# Tuning a minibinder against small ubiquitin-related modifier

The target is small ubiquitin-related modifier (SUMO).

Target sequence: MADEKPKEAVKTESNEHINLKVAGQDGSVVQFKIKRQTPLIKLMKAYCERQGLSMRQIRFRFDGQPISETDTPAGQLEMEDEDTIDVFQQQTGGGI

Starting binder sequence: SEEAEREARELWRWAERLANRIRAQGGNYEVTYDVYRFPNEYSPDPDKDDFIQVVEIRPRRPQ

All structures and binding effects described here come from computation, not from experiment.

## Round 1

Problem: Binder Gln53, in strand 2, shares a backbone hydrogen bond with target Lys33 and also rests against it. What does Gln53Gly do?

Solution: Predicted binding is stronger, and this design becomes the baseline. Gly53 keeps the backbone bond. Binder Glu7 and Trp14 gain hydrogen bonds to target His17 and Asn19, respectively, while binder Asp50 loses its salt bridge to target Lys42. Removing the side chain may let helix 1 settle closer to the target.

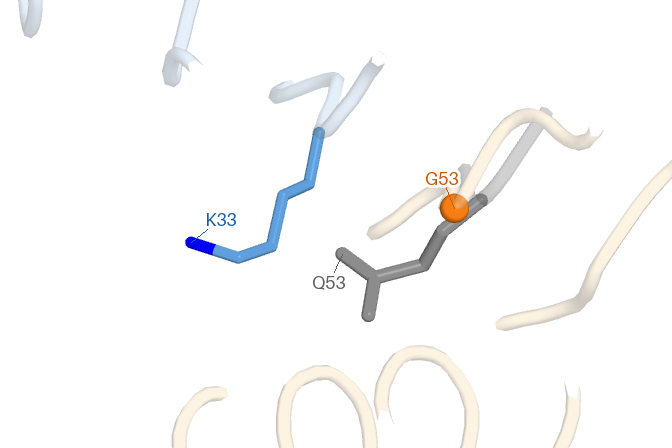
Gln53Gly beside target Lys33, with the old side chain in gray, the new residue in orange and the target in blue. Throughout, dashed lines are the polar contacts of just the one model drawn; only those that persist from model to model count as bonds in the text.

## Round 2

Problem: In strand 1, binder Phe38 lies against Lys42, Lys45 and Ala46 of the target helix. How does Phe38Tyr fare?

Solution: Predicted binding is about the same, so Phe38 stays. Tyrosine keeps those contacts and hydrogen-bonds to target Glu49 and the Ala46 backbone. These bonds may only repay the cost of taking its hydroxyl out of water.

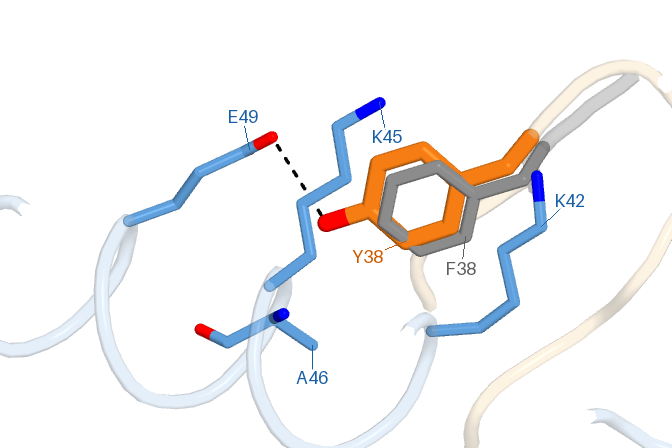
Phe38Tyr with target Lys42, Lys45, Ala46 and Glu49.

## Round 3

Problem: Binder Glu7, in helix 1, hydrogen-bonds to target His17 and forms a salt bridge with target Lys35. Binder Val54, in strand 2, touches target Phe32, while binder Arg61, in a loop, has no lasting contact. What follows from Glu7Ala, Val54Tyr and Arg61Asn together?

Solution: Predicted binding hardly moves, and the baseline stands. Ala7 and Asn61 do not engage the target, but Tyr54 meets target Val30, Phe32 and Arg50 and hydrogen-bonds to Gln51. Binder Thr32 and Glu56 lose their polar links to target Arg50, so gains and losses may cancel.

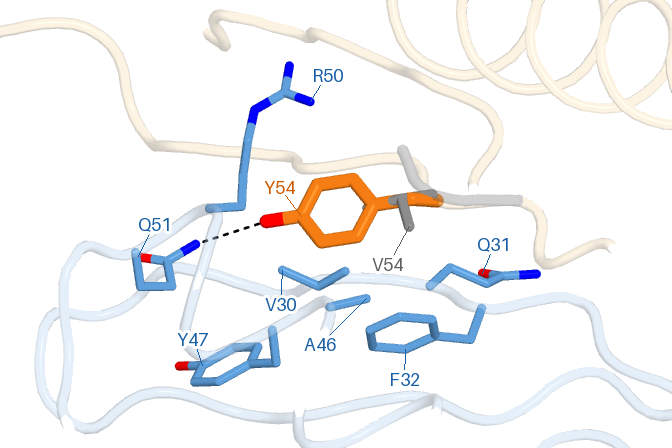
Val54Tyr among target Val30, Gln31, Phe32, Ala46, Tyr47, Arg50 and Gln51.

## Round 4

Problem: Along binder strand 2, Gly53 and Val55 pair with the backbone of target Lys33 and Gln31, and between them Val54 touches target Phe32. What is the effect of Gly53Trp, Val54Tyr and Val55Tyr?

Solution: The trio is predicted to weaken binding greatly and is dropped. No reliable bound arrangement emerges, so the new contacts are unknown. Three consecutive aromatic side chains may obstruct strand pairing, but this round cannot single out one mutation.

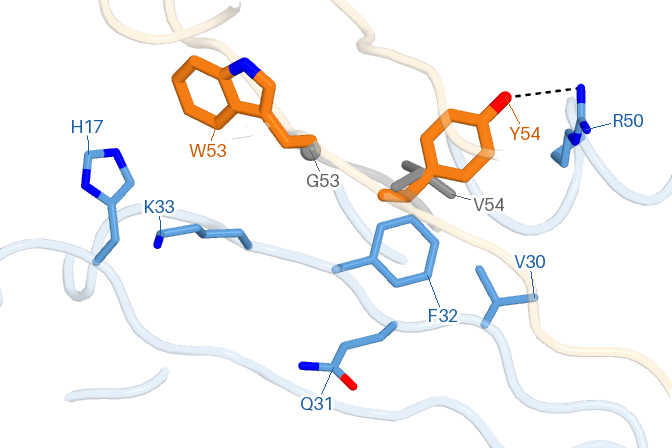
Val54Tyr and Gly53Trp with target His17, Val30, Gln31, Phe32, Lys33 and Arg50.

## Round 5

Problem: Binder Glu7 reaches from helix 1 to target His17 and Lys35. What happens when Glu7Asn removes its charge?

Solution: Predicted binding is essentially unchanged, and Glu7 remains. Asparagine keeps a hydrogen bond to target His17 but gives up the salt bridge to Lys35. That ion pair probably contributes little, as is common where water competes for the charges.

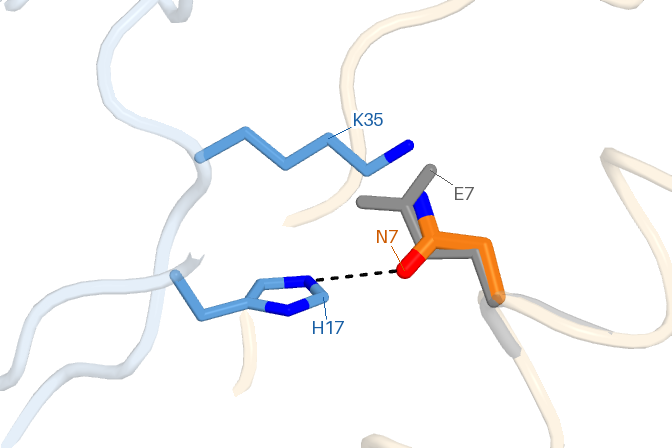
Glu7Asn beside target His17 and Lys35.

## Round 6

Problem: The ring of binder Phe38 spans target Lys42, Lys45 and Ala46. How does Phe38Ile compare?

Solution: It leaves predicted binding about level and is not adopted. Isoleucine reaches only target Lys42, which loses links to binder Pro39 and Glu41 but regains its salt bridge with binder Asp50. The ring's wider coverage of the helix appears dispensable.

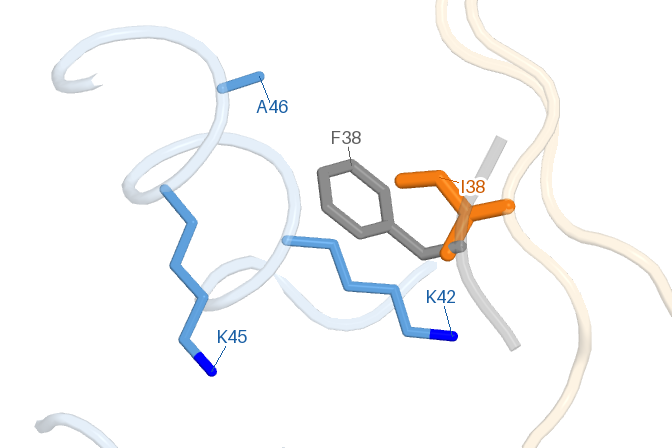
Phe38Ile with target Lys42, Lys45 and Ala46.

## Round 7

Problem: Binder Glu7 pairs with target Lys35, binder Asp34 in strand 1 forms a salt bridge with target Arg50, and binder Val54 touches target Phe32. What do Glu7Arg, Asp34Met and Val54Met do together?

Solution: Predicted binding stays much as it is, and so does the baseline. Arg7 puts a positive charge near target Lys35, and Met34 only grazes target Arg50. Met54 spreads across target Val30, Phe32 and Arg50. Either its extra packing offsets the lost salt bridges, or perhaps none of these contacts matters much.

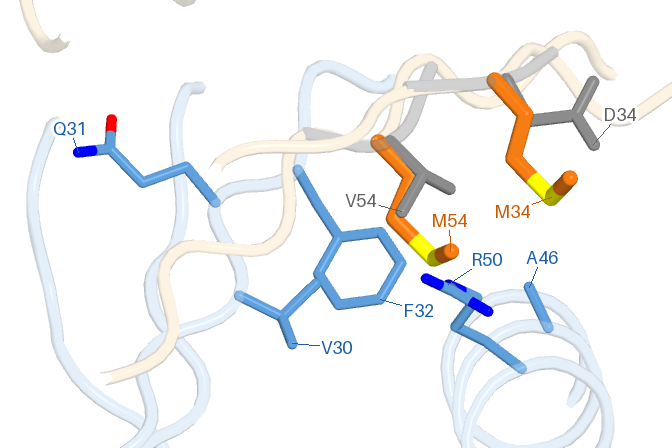
Val54Met and Asp34Met with target Val30, Gln31, Phe32, Ala46 and Arg50.

## Round 8

Problem: Binder Glu56, in strand 2, lies against target Val30, forms a salt bridge with target Arg50 and hydrogen-bonds to target Gln51. What comes of Glu56Asp?

Solution: No real change in binding is predicted, so Glu56 stays. The shorter aspartate loses target Val30 and Gln51 but holds on to Arg50. Glutamate's extra reach seems to add little.

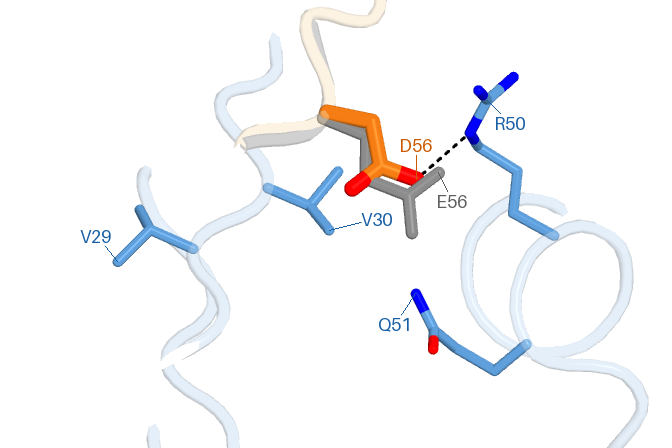
Glu56Asp with target Val29, Val30, Arg50 and Gln51.

## Round 9

Problem: Binder Arg13, in helix 1, makes no persistent contact with the target. What does the charge reversal Arg13Glu do?

Solution: Predicted binding is about equal, and the mutation is left behind. Glu13 also stays clear of the target, which probably explains why either charge serves.

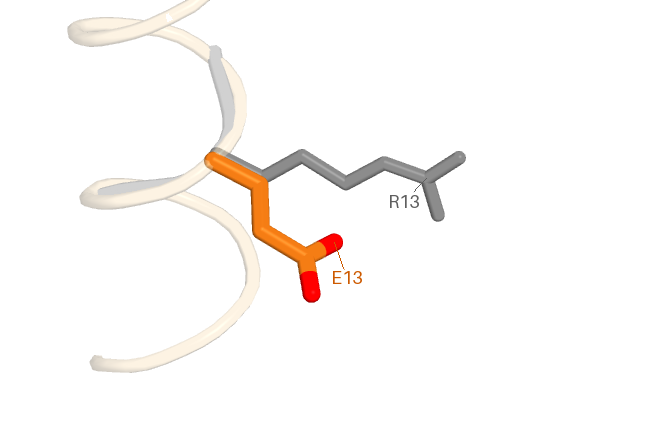
Arg13Glu, with no target residue near enough to show.

## Round 10

Problem: Binder Trp14, in helix 1, leans on target Phe32 and Lys33 and hydrogen-bonds to Asn19. The backbone of binder loop residue Pro39 bonds to target Lys42, and binder Pro59, in strand 2, rests on target Gly27 and Ser28. How do Trp14Glu, Pro39Met and Pro59Ile fare?

Solution: Predicted binding is far weaker, and the baseline is kept. The variant cannot be placed on the target with confidence. Trading a broad aromatic surface for a charge could remove useful packing, and replacing two prolines could loosen the backbone, but these effects cannot be separated.

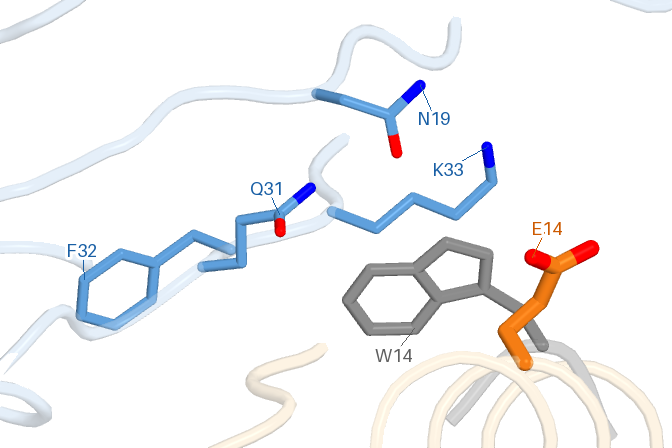
Trp14Glu, with the variant overlaid on the earlier design's pose, near target Asn19, Gln31, Phe32 and Lys33.

## Round 11

Problem: Binder Arg61 sits in the C-terminal loop without a regular target partner. What is the effect of Arg61Lys?

Solution: Binding is predicted to stay about the same, and Arg61 is retained. Lysine preserves the charge and likewise finds no partner. Binder Arg58 gains a hydrogen bond to target Gln51, apparently to little effect.

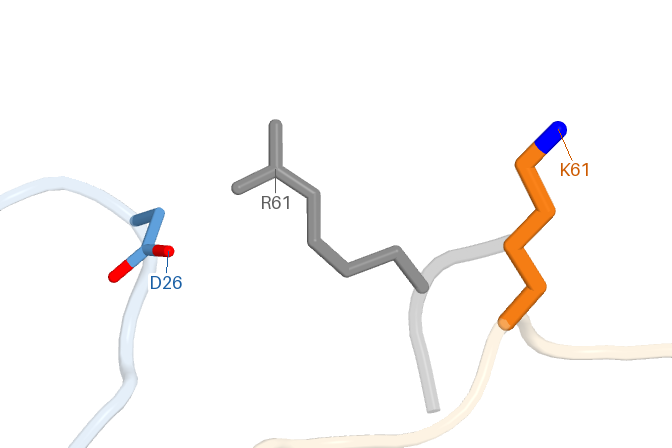
Arg61Lys with target Asp26.

## Round 12

Problem: Binder Val54 touches only target Phe32. What happens when Val54Ile adds one carbon?

Solution: Predicted binding holds steady, leaving the baseline as it is. Isoleucine also reaches target Val30 and Arg50, while binder Tyr36 and Pro39 lose hydrogen bonds to target Arg50 and Lys42. As with tyrosine and methionine here, added bulk may simply trade one contact for another.

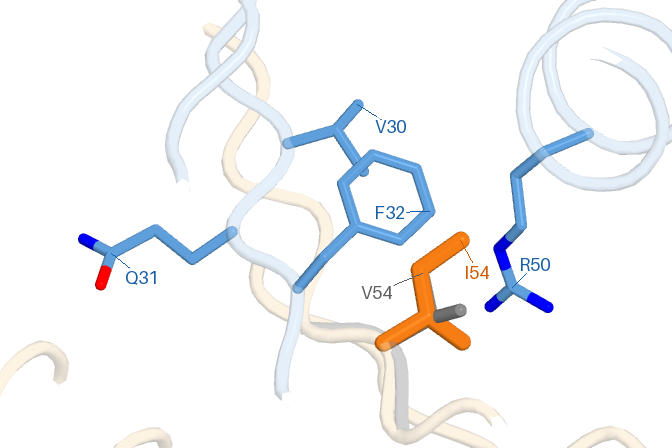
Val54Ile with target Val30, Gln31, Phe32 and Arg50.

## Round 13

Problem: Binder Val55, in strand 2, pairs backbone to backbone with target Gln31. What does Val55Tyr do alone?

Solution: It is predicted to weaken binding sharply and is discarded. Tyr55 keeps the backbone bond and adds packing against target Gln31, but binder Glu7, Tyr36 and Tyr42 lose interactions with target His17, Arg50 and Asp71, respectively. Such losses are tolerated in other rounds, so the contacts do not explain the size of the drop. The ring may fit poorly where compact valine supports the strand, and this mutation could suffice to explain round 4.

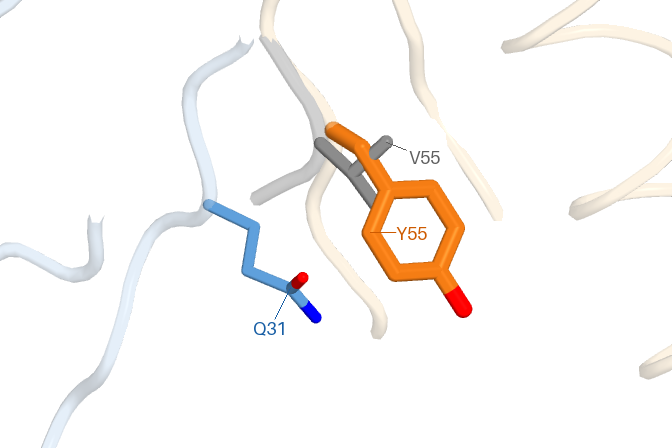
Val55Tyr beside target Gln31.

## Round 14

Problem: Binder Glu10, in helix 1, just brushes target His17. How does Glu10Ala compare?

Solution: Predicted binding shows little difference, and Glu10 stays. Alanine has no stable target contact, and the hydrogen bond from binder Trp14 to target Asn19 disappears. Both interactions appear peripheral.

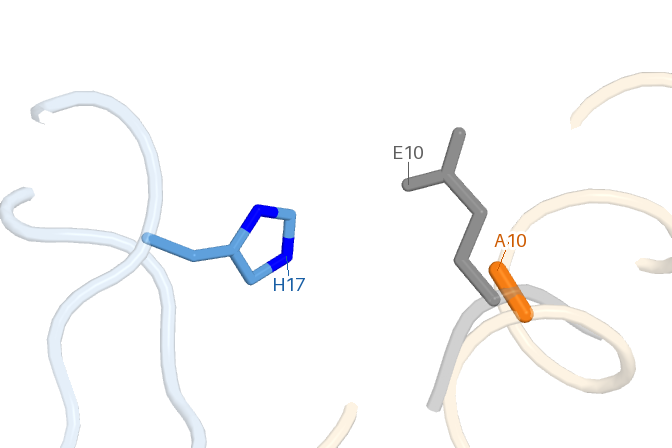
Glu10Ala near target His17.

## Round 15

Problem: Binder Leu18, in helix 1, sits against target Gln31. What follows from Leu18Ile?

Solution: The mutation is predicted to leave binding about unchanged and is not kept. Isoleucine, which branches nearer the backbone, only skims target Gln31, suggesting that close packing here is optional.

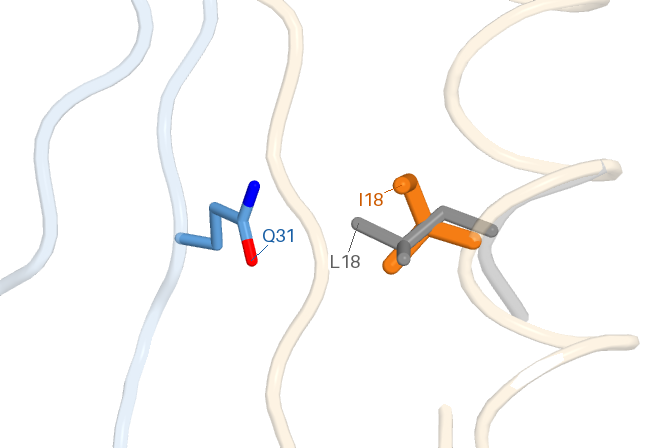
Leu18Ile beside target Gln31.

## Round 16

Problem: Binder Ala8, in helix 1, has no regular target contact. In strand 2, binder Ile52 nestles among target Phe32, Ile34, Lys42 and Leu43, and binder Val54 touches target Phe32. What do Ala8Glu, Ile52Val and Val54Ala do together?

Solution: They are predicted to strengthen binding, and all three enter the baseline. Val52 keeps isoleucine's partners and adds target Ala46, Ala54 still touches target Phe32, and Glu8 makes no lasting contact. Target Lys42 exchanges its salt bridge with binder Glu41 for one with binder Asp50. Smaller side chains may seat strand 2 more snugly between the target's strand and helix, although no single mutation can be credited.

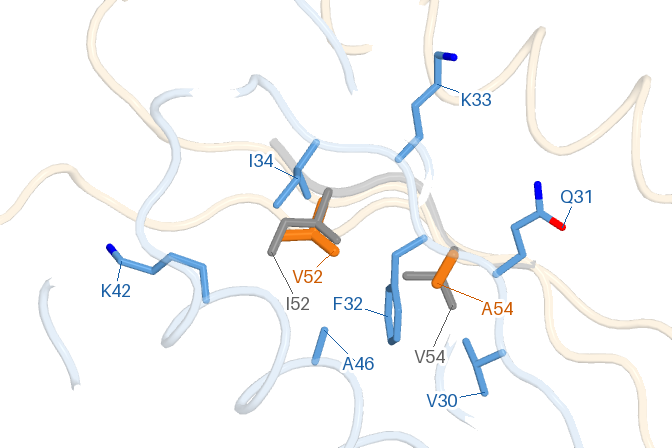
Ile52Val and Val54Ala with target Val30, Gln31, Phe32, Lys33, Ile34, Lys42 and Ala46.

## Round 17

Problem: In the new baseline, binder Phe38 still covers target Lys42, Lys45 and Ala46. How does Phe38Tyr fare in this setting?

Solution: Predicted binding is again about the same, so Phe38 stays. Tyrosine lies against target Lys42 and Lys45 and hydrogen-bonds to the Ala46 backbone. As in round 2, the hydroxyl probably gains about as much as it gives up with water.

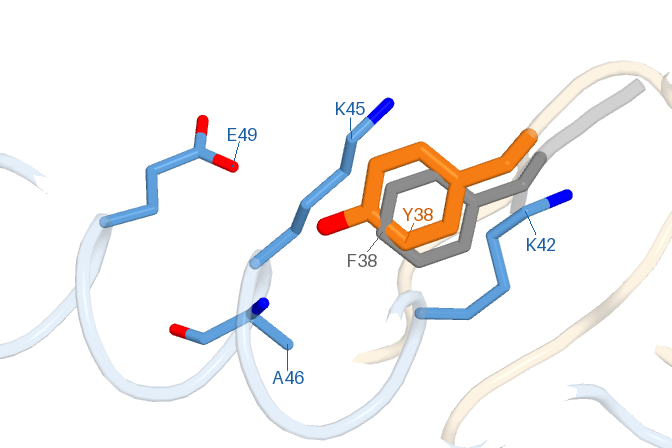
Phe38Tyr alongside target Lys42, Lys45, Ala46 and Glu49.

## The resulting design

The best design comes from round 16 and carries Ala8Glu, Ile52Val, Gln53Gly and Val54Ala. Its predicted binding is far stronger than that of the starting design, and its interface is modelled with confidence.

Final binder sequence: SEEAEREERELWRWAERLANRIRAQGGNYEVTYDVYRFPNEYSPDPDKDDFVGAVEIRPRRPQ

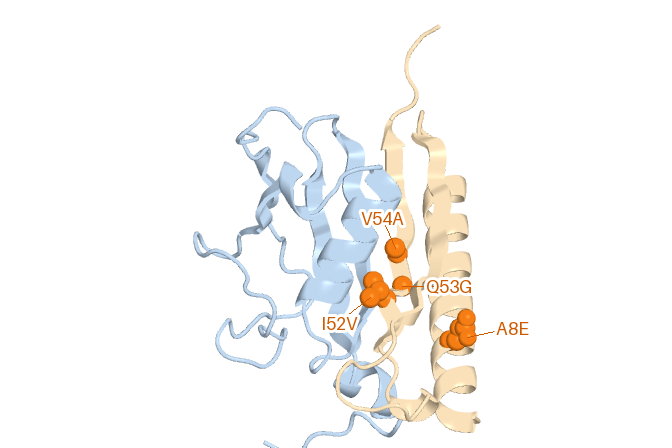
The whole final complex, with the target in pale blue, the binder in pale orange and side chains that differ from the start as orange spheres.

## What this target wants from a binder

The predictions favor a binder strand that extends the target's sheet, with binder positions 53, 55 and 57 pairing with the backbone of target Lys33, Gln31 and Val29. They favor compact residues along it: glycine over glutamine at 53, valine at 55, and, as part of a combined change, valine at 52 and alanine at 54 facing target Phe32. Larger side chains at 54 add contacts without strengthening predicted binding.

Around that strand, the favored design places binder Trp14 over target Phe32 and Lys33, binder Pro59 on target Gly27 and Ser28, and binder Tyr36 and Phe38 against the target helix. Tyrosine or isoleucine serves about equally at 38. Binder Asp34, Asp50 and Glu56 complement the positive charges of target Arg50 and Lys42, and binder Arg58 meets target Asp26. Individual polar contacts often come and go with little predicted effect, and binder positions 7, 10, 13, 18 and 61 tolerate the substitutions tried.

The predictions argue against tyrosine at binder position 55, a run of aromatic residues across 53 to 55, and replacing Trp14, Pro39 and Pro59 together.